Fitting an antibody to a Sphingomonas DUF600 family protein

A phenylalanine sits on a helix, right beside a glutamate, in the site considered here. Strands and loops with further acidic, aromatic and proline residues make up much of the rest. The target is a DUF600 family protein from an unclassified Sphingomonas, and the sequence may represent one domain of it.

Target sequence: MPNDRISQLLSLIGEILNDDTKYPIENTLLYVEVEPGMVSSDIFKDGGTNVIYRWVLSSRLTEALLDLWEAADPDKRWAEMEHVIRDGTFHAHFSYPGEIDKEEDEFERRTRIVKRYFGDRPIVYPPLPEPGQDLREFEL

The binder is an antibody Fv, starting from: VH: QVQLQQWGAGLLKPSETLSLTCGVYGESVAGRHWSWVRQPPGKRLEWIGEIRPGGYTNYHPSLKSRVTISLDMSKNQFSLNLTSVTAADTAVYFCARALRPRRPLFGPWGQGTLVTVSS VL: DIQMTQSPSFVSASVGDRVTITCRASQGIYKNLAWYQQKPGKAPKLVIYAADDLKSGVPSRFSGSGSGTEFTLTISSLQPEDFATYYCQHYFLSGSFGQGTKLEIK

Predicted starting complex, target first:
Amino acid sequence: MPNDRISQLLSLIGEILNDDTKYPIENTLLYVEVEPGMVSSDIFKDGGTNVIYRWVLSSRLTEALLDLWEAADPDKRWAEMEHVIRDGTFHAHFSYPGEIDKEEDEFERRTRIVKRYFGDRPIVYPPLPEPGQDLREFEL
Amino acid sequence: QVQLQQWGAGLLKPSETLSLTCGVYGESVAGRHWSWVRQPPGKRLEWIGEIRPGGYTNYHPSLKSRVTISLDMSKNQFSLNLTSVTAADTAVYFCARALRPRRPLFGPWGQGTLVTVSS
Amino acid sequence: DIQMTQSPSFVSASVGDRVTITCRASQGIYKNLAWYQQKPGKAPKLVIYAADDLKSGVPSRFSGSGSGTEFTLTISSLQPEDFATYYCQHYFLSGSFGQGTKLEIK
């Protein structure tokens, strides 16, 4: 059944997010934007007084997200998803193409969505590597 | 309104390093993607590369061995270095602000800097 | 890498004319296509994104169409300020530009 497939994929996404050994899973926001041929995802963690941005490098997550998007009927496919893990469970909210203001700056939209879950806490991005440092030393 | 202003030396000899800086005004460089694009005289625009949050870069394969894009959050600037220049690197160079995560769709752009490599 | 080919390379037209410029991608890019306008000595300016979405502040005489590999930019009634070079650009996975179409006054 399509609803069973969607539920299974949402649970799989939660399991993939739970594989992050560097940060706790509680109060994790996964923000996803999808267009045909592209999936963009960002992870935001509860840092107490701030919100921690996590660069996503998991092909397994990307594949699960694409599968979730493809599981919807072609004329009912979502454009954005907010997947929140809180209190040992997840909640997913989908936004559809007609619900999104095309004129809104997408980075500002992302920030506004993050504020809905975390309030006005500042978002902290990873520090830039020093010249000559291997970027892999700062990956998740 | 976001504005980009760029500066750097416009005349180089072969084998020198091209170095350009782009200042960003009206928003933070953090959390967004930033690109360099060049246009040789009379030719098409050519994407050079980008820098993303966390210092991750993605460069055009033909330039990858010579290009470095860096970000300075304390000055709200990003920069381009292109080593071992030749006459083929003569172009107008533009910095550009990404409009979409992980996709090179741009606006606004810097004013452009003509870089000439003497032959 | 995805090659973008524009035609024609030049258009000679009068104020009030309807002009159509085409762009072809070497592989399917869905609707991940932008059109830029560039005047001499200036940076490019985004006109159309997502193949047919008009950027805010761009006059409605500009329109775009297409998907997959074939795309068009149409200016329904040319104005003096529309004489420029127009570039298409894909933004599917990476980004590359077409070679440009110079629109000149007749």

All structures and binding effects here are computed predictions, with none measured in a laboratory. H: and L: mark the antibody's heavy and light chains, and residues without a prefix belong to the target. Numbering runs sequentially along each chain. Every design is made from, and compared with, the best one so far, called the working design. At first that is the starting antibody, which the model cannot place reliably on the target.

1. Problem: Would L:G95S, in CDR-L3, be expected to bind the target less well than the working design? Solution: Yes, less well. Serine adds a small hydroxyl side chain and restricts a backbone that glycine leaves flexible, which might disturb the loop. Neither antibody has a dependable placement, however, so no contact explains the result. L:Gly95 stays.

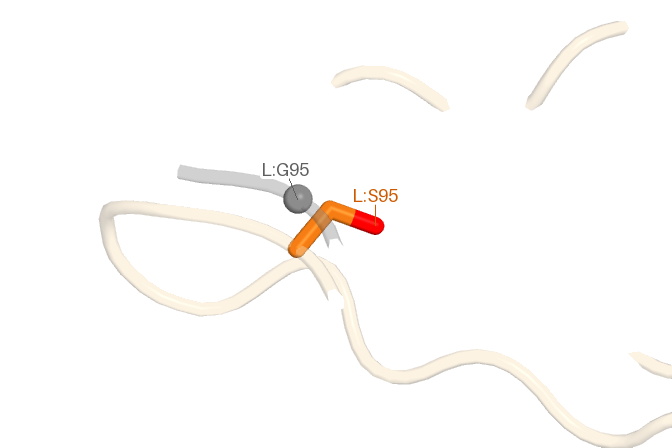
L:G95S, with the old residue gray and the new one orange; target residues are blue in the close-ups, though none is near enough to appear here. Dashes in these pictures mark polar contacts in a single prediction; the text counts only contacts that most of the models share.

2. Problem: How do H:R52Y and H:P53L in CDR-H2, together with H:R103D in CDR-H3, affect complex formation? Solution: Complex formation is predicted to be disfavoured. The swaps remove two positive charges, add a negative one and replace a rigid proline. That may suit an acid-rich site poorly, but the binding position remains uncertain and the swaps cannot be judged separately. None is kept.

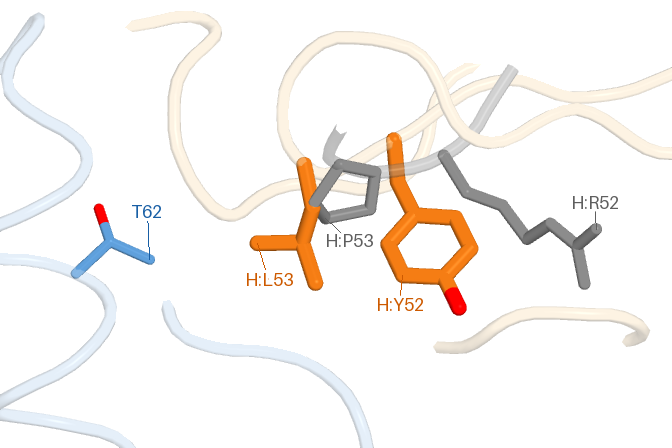
H:P53L and H:R52Y with target Thr62, the old binder overlaid on the new pose.

3. Problem: Is the H:R32F variant, altered in CDR-H1, a stronger or a weaker binder than the working design? Solution: A weaker one, by prediction. Phenylalanine offers a flat, nonpolar ring but cannot pair with a carboxylate as arginine can. Since this swap comes alone, arginine is the preferred residue of the two, although there are no trustworthy contacts to show why. H:Arg32 is retained.

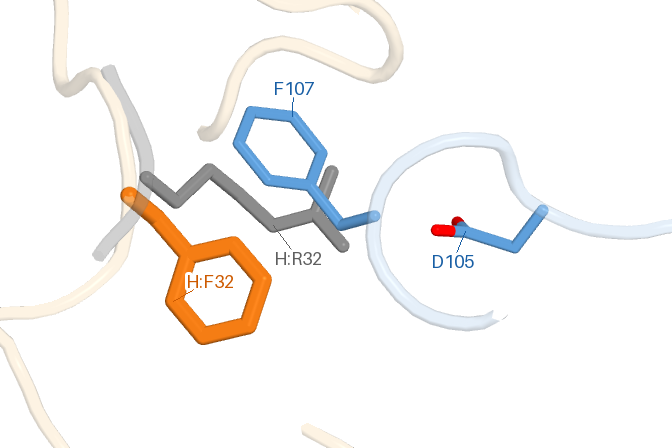
H:R32F with target Asp105 and Phe107.

4. Problem: Following H:Y56I in CDR-H2, H:R103Y in CDR-H3 and L:S56A in CDR-L2, how does the binder compare with the working design? Solution: It is predicted to bind worse. One position loses an aromatic ring, another trades its charge for a ring, and the last loses a hydroxyl. With the complex still poorly defined, any of these could be responsible, and all are dropped.

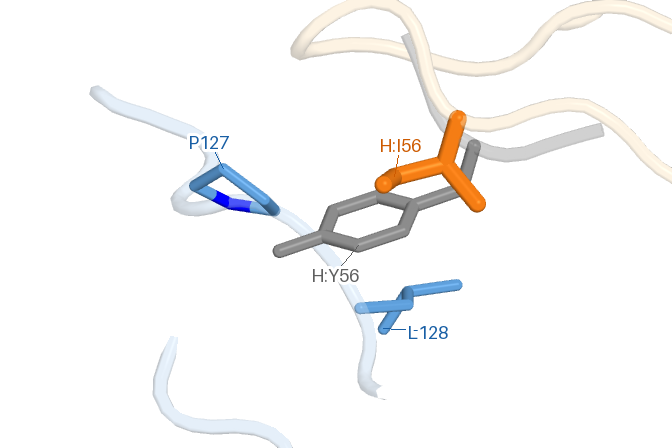
H:Y56I with target Pro127 and Leu128, the old binder overlaid on the new pose.

5. Problem: Would H:G54Y in CDR-H2, with H:R97D and H:P101F in CDR-H3, be a gain or a loss for binding? Solution: A predicted loss. Large rings replace glycine and proline, both of which often shape loops, and a positive charge turns negative. Loop shape or charge could matter, but the model gives no firm arrangement from which to decide. The working design is unchanged.

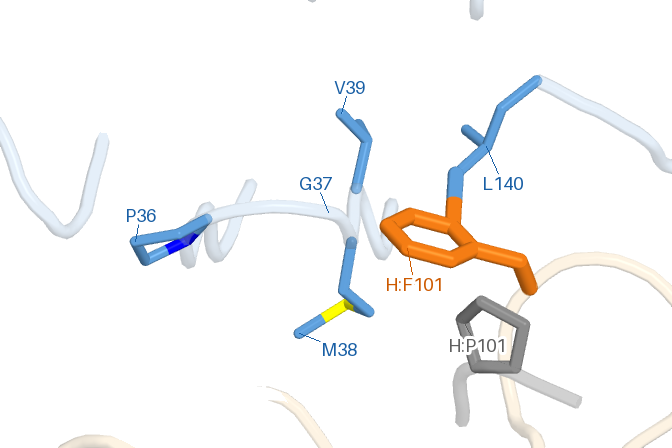
H:P101F with target Pro36, Gly37, Met38, Val39 and Leu140, the old binder overlaid on the new pose.

6. Problem: Would L:F92S, in CDR-L3, bind less well than the working design? Solution: No, it is expected to bind about as well. Exchanging a large ring for a small polar group makes little difference here. Both antibodies lack a settled position on the target, so this says little about the ring's value in a well-formed interface. L:Phe92 remains.

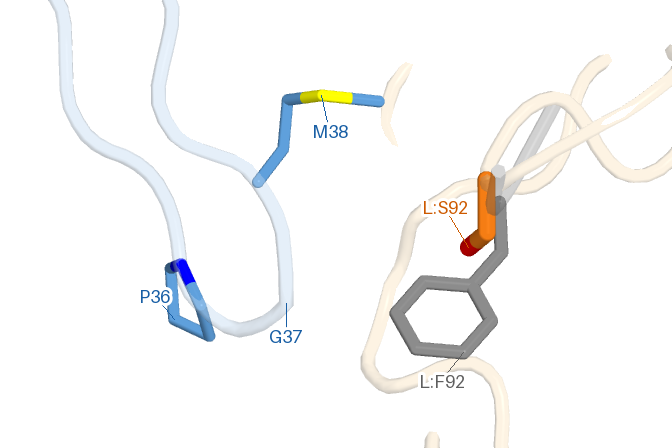
L:F92S with target Pro36, Gly37 and Met38.

7. Problem: What do H:G31S in CDR-H1, H:R102D in CDR-H3 and L:D53Y in CDR-L2 do to complex formation? Solution: They are predicted to disfavour it. Another CDR-H3 arginine becomes an acid, while the light chain gives up an acid and CDR-H1 loses a glycine. Repulsion from the target's carboxylates is conceivable, but no reliable contacts support it or single out one swap. The set is discarded.

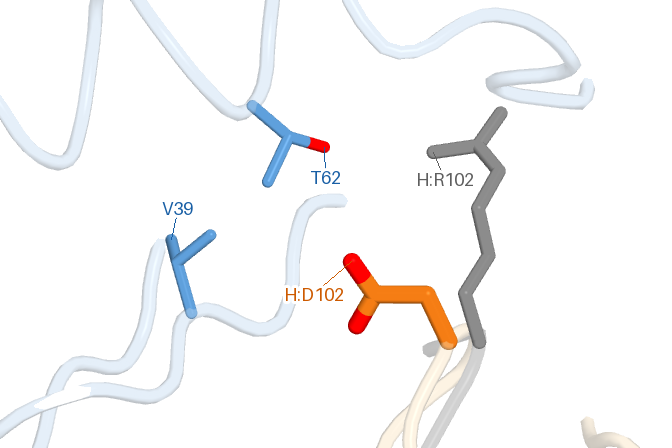
H:R102D with target Val39 and Thr62, the old binder overlaid on the new pose.

8. Problem: Taken alone, does H:R52Y make a stronger binder or a weaker one? Solution: The prediction is a weaker one. This separates one swap from design 2 and shows that it is unfavourable by itself, without clearing its earlier companions. Tyrosine keeps bulk and hydrogen-bonding ability but lacks the charge. The docking is again too uncertain to supply a reason, and H:Arg52 stays.

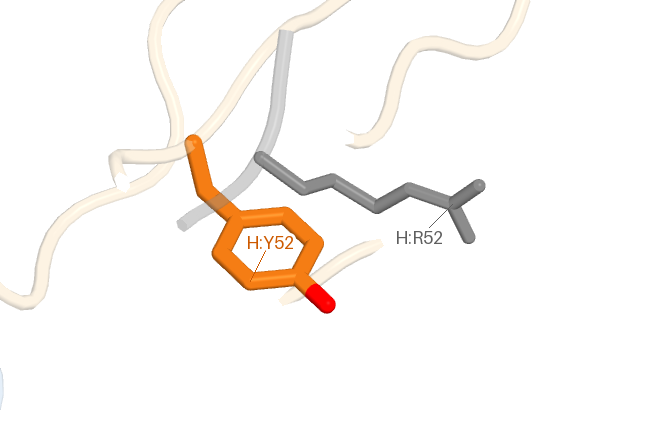
H:R52Y, the old binder overlaid on the new pose, with no target residue near enough to draw.

9. Problem: Following H:R103L, how does binding compare with that of the working design? Solution: It is modelled as worse. Aspartate, tyrosine and leucine at this CDR-H3 position have now all appeared in poorer designs, though only leucine is tested alone. Each removes the positive charge, which suggests that the charge is useful, even without a dependable structure to confirm it. H:Arg103 is kept.

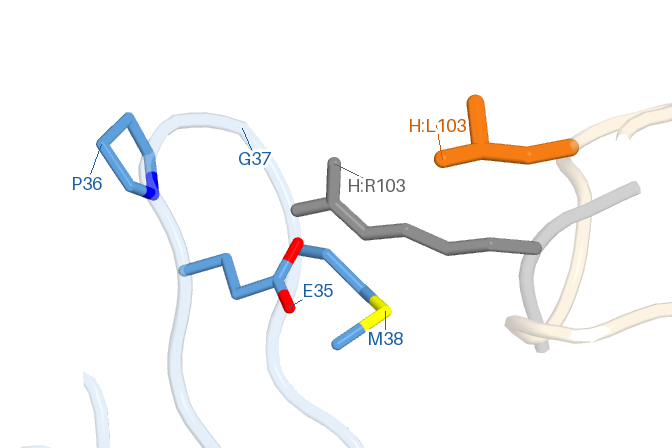
H:R103L with target Glu35, Pro36, Gly37 and Met38.

10. Problem: Would H:R100S, also in CDR-H3, be a gain or a loss for binding? Solution: A large predicted gain. The antibody now takes up a defined position, with H:Ser100 hydrogen-bonded to Glu106 on the target helix. Its neighbour H:Pro101 rests against Glu106 and Phe107, while H:Arg102 forms salt bridges with Glu33 and Glu106. Arginine at position 100 could in principle pair with a glutamate too, so the likely issue is fit: a short hydroxyl side chain may let the loop approach the helix where a long one cannot. This becomes the working design.

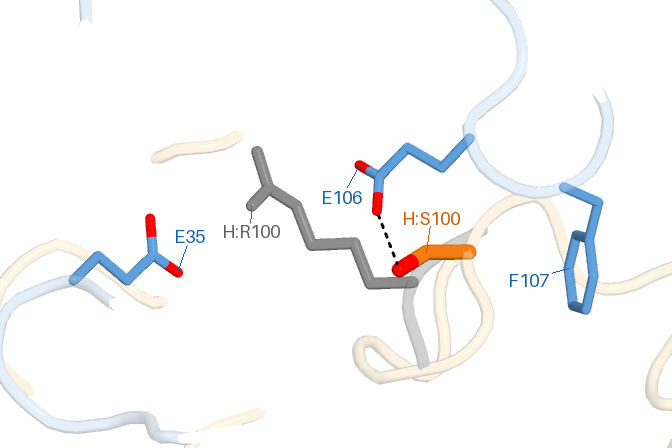
H:R100S with target Glu35, Glu106 and Phe107.

11. Problem: Would a design with H:Y56S, the framework swap L:Y49E and L:D53I bind less well than the working design? Solution: Yes, far less well in the prediction. H:Ser56 still meets Leu128, as the tyrosine does. The sharper changes surround the target's Lys102: L:Tyr49 hydrogen-bonds to its backbone, whereas L:Glu49 only grazes the residue, and L:Ile53 keeps contact but cannot make the salt bridge of L:Asp53. Losing these polar links plausibly contributes, although no swap is isolated. The working design keeps its residues.

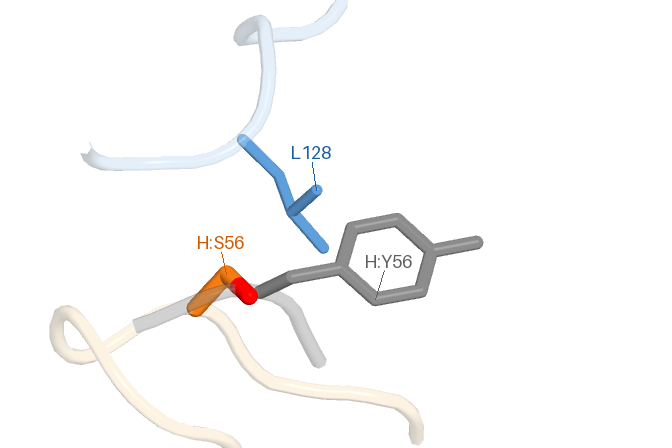
H:Y56S with target Leu128.

12. Problem: How does complex formation respond to H:R32K in CDR-H1 with H:L99F and H:R102G in CDR-H3? Solution: It is predicted to be strongly disfavoured, and the antibody can no longer be placed reliably. In the working design, H:Arg32 pairs with Asp105 and lies against Phe107. H:Arg102 stretches across Glu33, Met38 and Ser40 while making its salt bridges, and H:Leu99 just brushes Asp105, Glu106 and Phe107. Glycine can do none of the work of H:Arg102, making it a natural suspect. Yet lysine lacks arginine's flat guanidinium group, and phenylalanine may crowd the helix, so the cause stays open. None is carried forward.

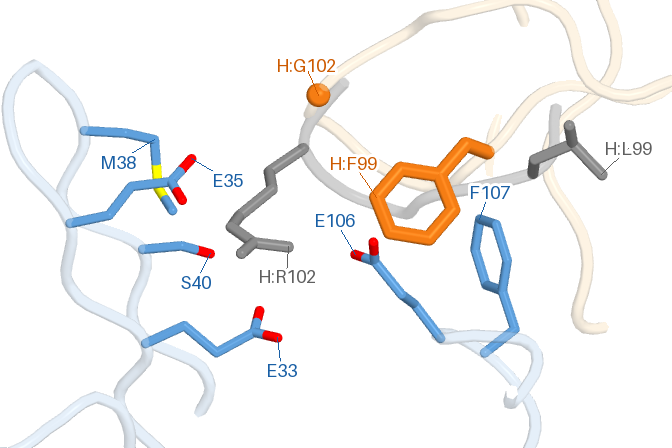
H:R102G and H:L99F with target Glu33, Glu35, Met38, Ser40, Glu106 and Phe107, the variant overlaid on the earlier pose.

13. Problem: Does H:A30F, in CDR-H1, give a stronger binder or a weaker one? Solution: Neither; predicted binding is about the same. H:Ala30 has no consistent partner, while H:Phe30 reaches the target's Tyr125, a reasonable match of aromatic rings. Elsewhere, H:Tyr56 gains contact with Trp55, but L:Tyr49 loses its hydrogen bond to the Lys102 backbone. These changes may offset each other, so an added contact need not mean a better design. The swap is not adopted here.

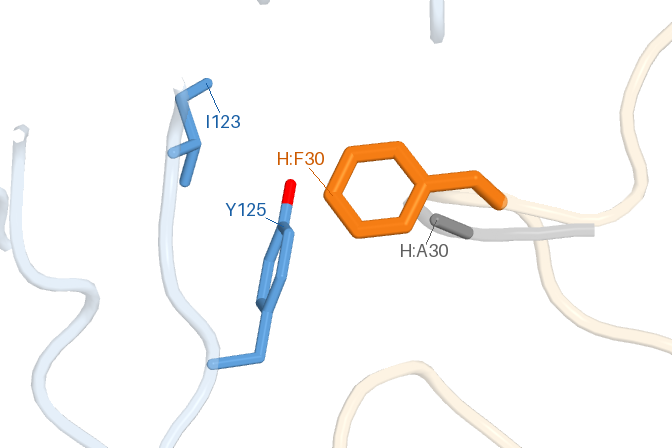
H:A30F with target Ile123 and Tyr125.

14. Problem: When H:A30F is combined with H:Y56R in CDR-H2 and H:L105I in CDR-H3, how does the binder compare with the working design? Solution: It is predicted to bind better. H:Phe30 again meets Tyr125. H:Arg56 preserves the tyrosine's contact with Leu128 and adds Trp55, whose ring could interact favourably with a positive side chain. Neither leucine nor isoleucine at H:105 touches the target consistently. Meanwhile, L:Ser56 gains a hydrogen bond to Glu103, and H:Arg102 loses its salt bridge to Glu106. Because H:A30F alone is neutral, the improvement appears to need at least one of the other swaps, but their shares are unknown. All three enter the working design.

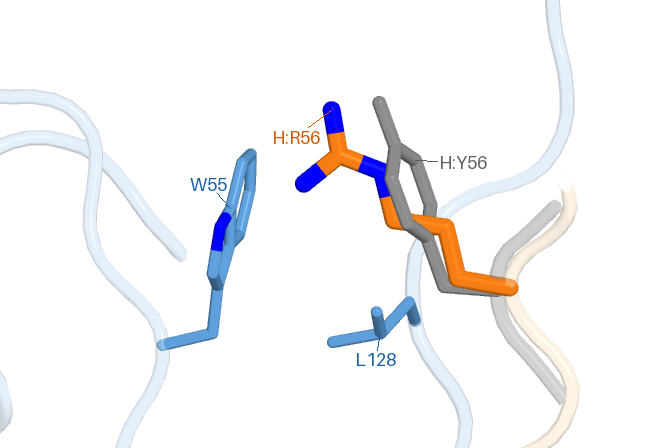
H:Y56R with target Trp55 and Leu128.

15. Problem: Would H:G54L in CDR-H2, H:P101E in CDR-H3 and L:Y30F in CDR-L1 be a gain or a loss for binding? Solution: A large predicted loss, with the antibody bound in a different position. H:Gly54 lightly skims the stretch from Tyr125 to Leu128, whereas H:Leu54 lands on Leu57 and Glu139. The contact of H:Pro101 with Glu106 and Phe107 gives way to a faint one between H:Glu101 and Val39 and Ser41. L:Tyr30 lies on Pro36 and Gly37, but L:Phe30 finds no lasting partner. Bulk at H:54 or an acid facing Glu106 could spoil the original fit, though the wholesale shift prevents assigning blame. The swaps are dropped.

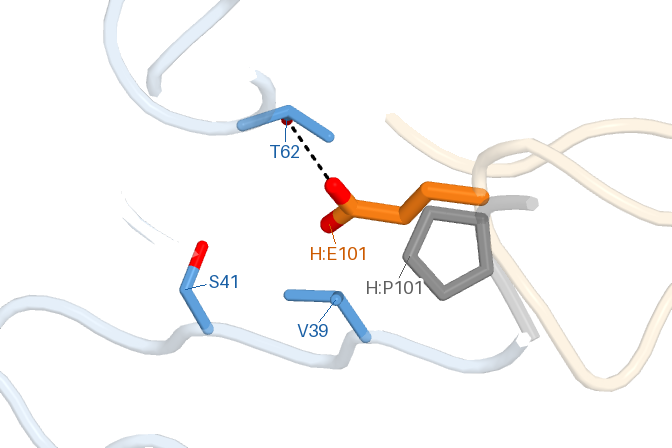
H:P101E with target Val39, Ser41 and Thr62, the old binder overlaid on the new pose.

The best design overall is design 14, carrying H:A30F, H:Y56R, H:R100S and H:L105I. It is predicted to bind far better than the starting antibody, with moderate confidence in its modelled interface.

Final sequence: VH: QVQLQQWGAGLLKPSETLSLTCGVYGESVFGRHWSWVRQPPGKRLEWIGEIRPGGRTNYHPSLKSRVTISLDMSKNQFSLNLTSVTAADTAVYFCARALSPRRPIFGPWGQGTLVTVSS VL: DIQMTQSPSFVSASVGDRVTITCRASQGIYKNLAWYQQKPGKAPKLVIYAADDLKSGVPSRFSGSGSGTEFTLTISSLQPEDFATYYCQHYFLSGSFGQGTKLEIK

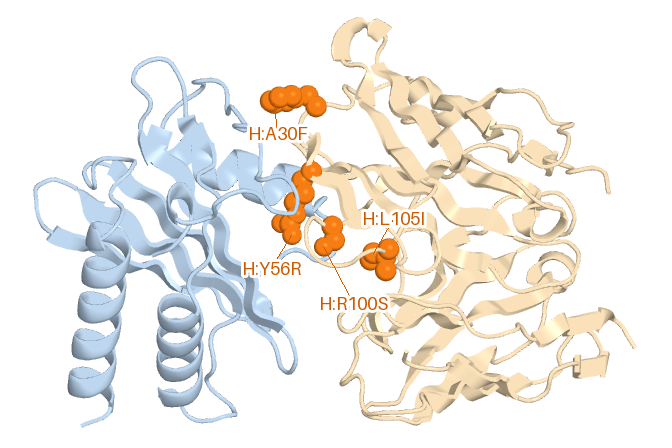
The whole final complex, with the target pale blue, the binder pale orange and side chains that differ from the start as orange spheres.

What does this target want from a binder? The predictions favour a small hydrogen-bonding residue at H:100, facing Glu106, with arginines nearby to meet the acids. H:Arg32 and H:Arg97 pair with Asp105, H:Arg102 with Glu33 and Glu35, and H:Arg103 with Glu35 and Glu106. The helix's Phe107 is covered by H:Arg32, H:His33, H:Ala98 and H:Pro101.

Around this centre, the favoured design offers nonpolar surface to Tyr125 through H:Phe30 and H:Pro53, and a long side chain to Trp55 and Leu128 through H:Arg56. The light chain supplies rings at L:Tyr30 and L:Phe92 for the Pro36–Gly37 loop, an acid at L:Asp53 for Lys102, and a hydroxyl at L:Ser56 for Glu103. Most of these preferences rest on modelled contacts and are not tested singly.

The predictions argue against arginine at H:100, against serine at L:95, and against trading the arginines at H:32, H:52 or H:103 for the uncharged residues tried. Less certainly, since the evidence comes from combined swaps, they discourage new acids in CDR-H3, bulk at H:54, replacing H:Pro101 or H:Arg102, and stripping away the polar partners of Lys102.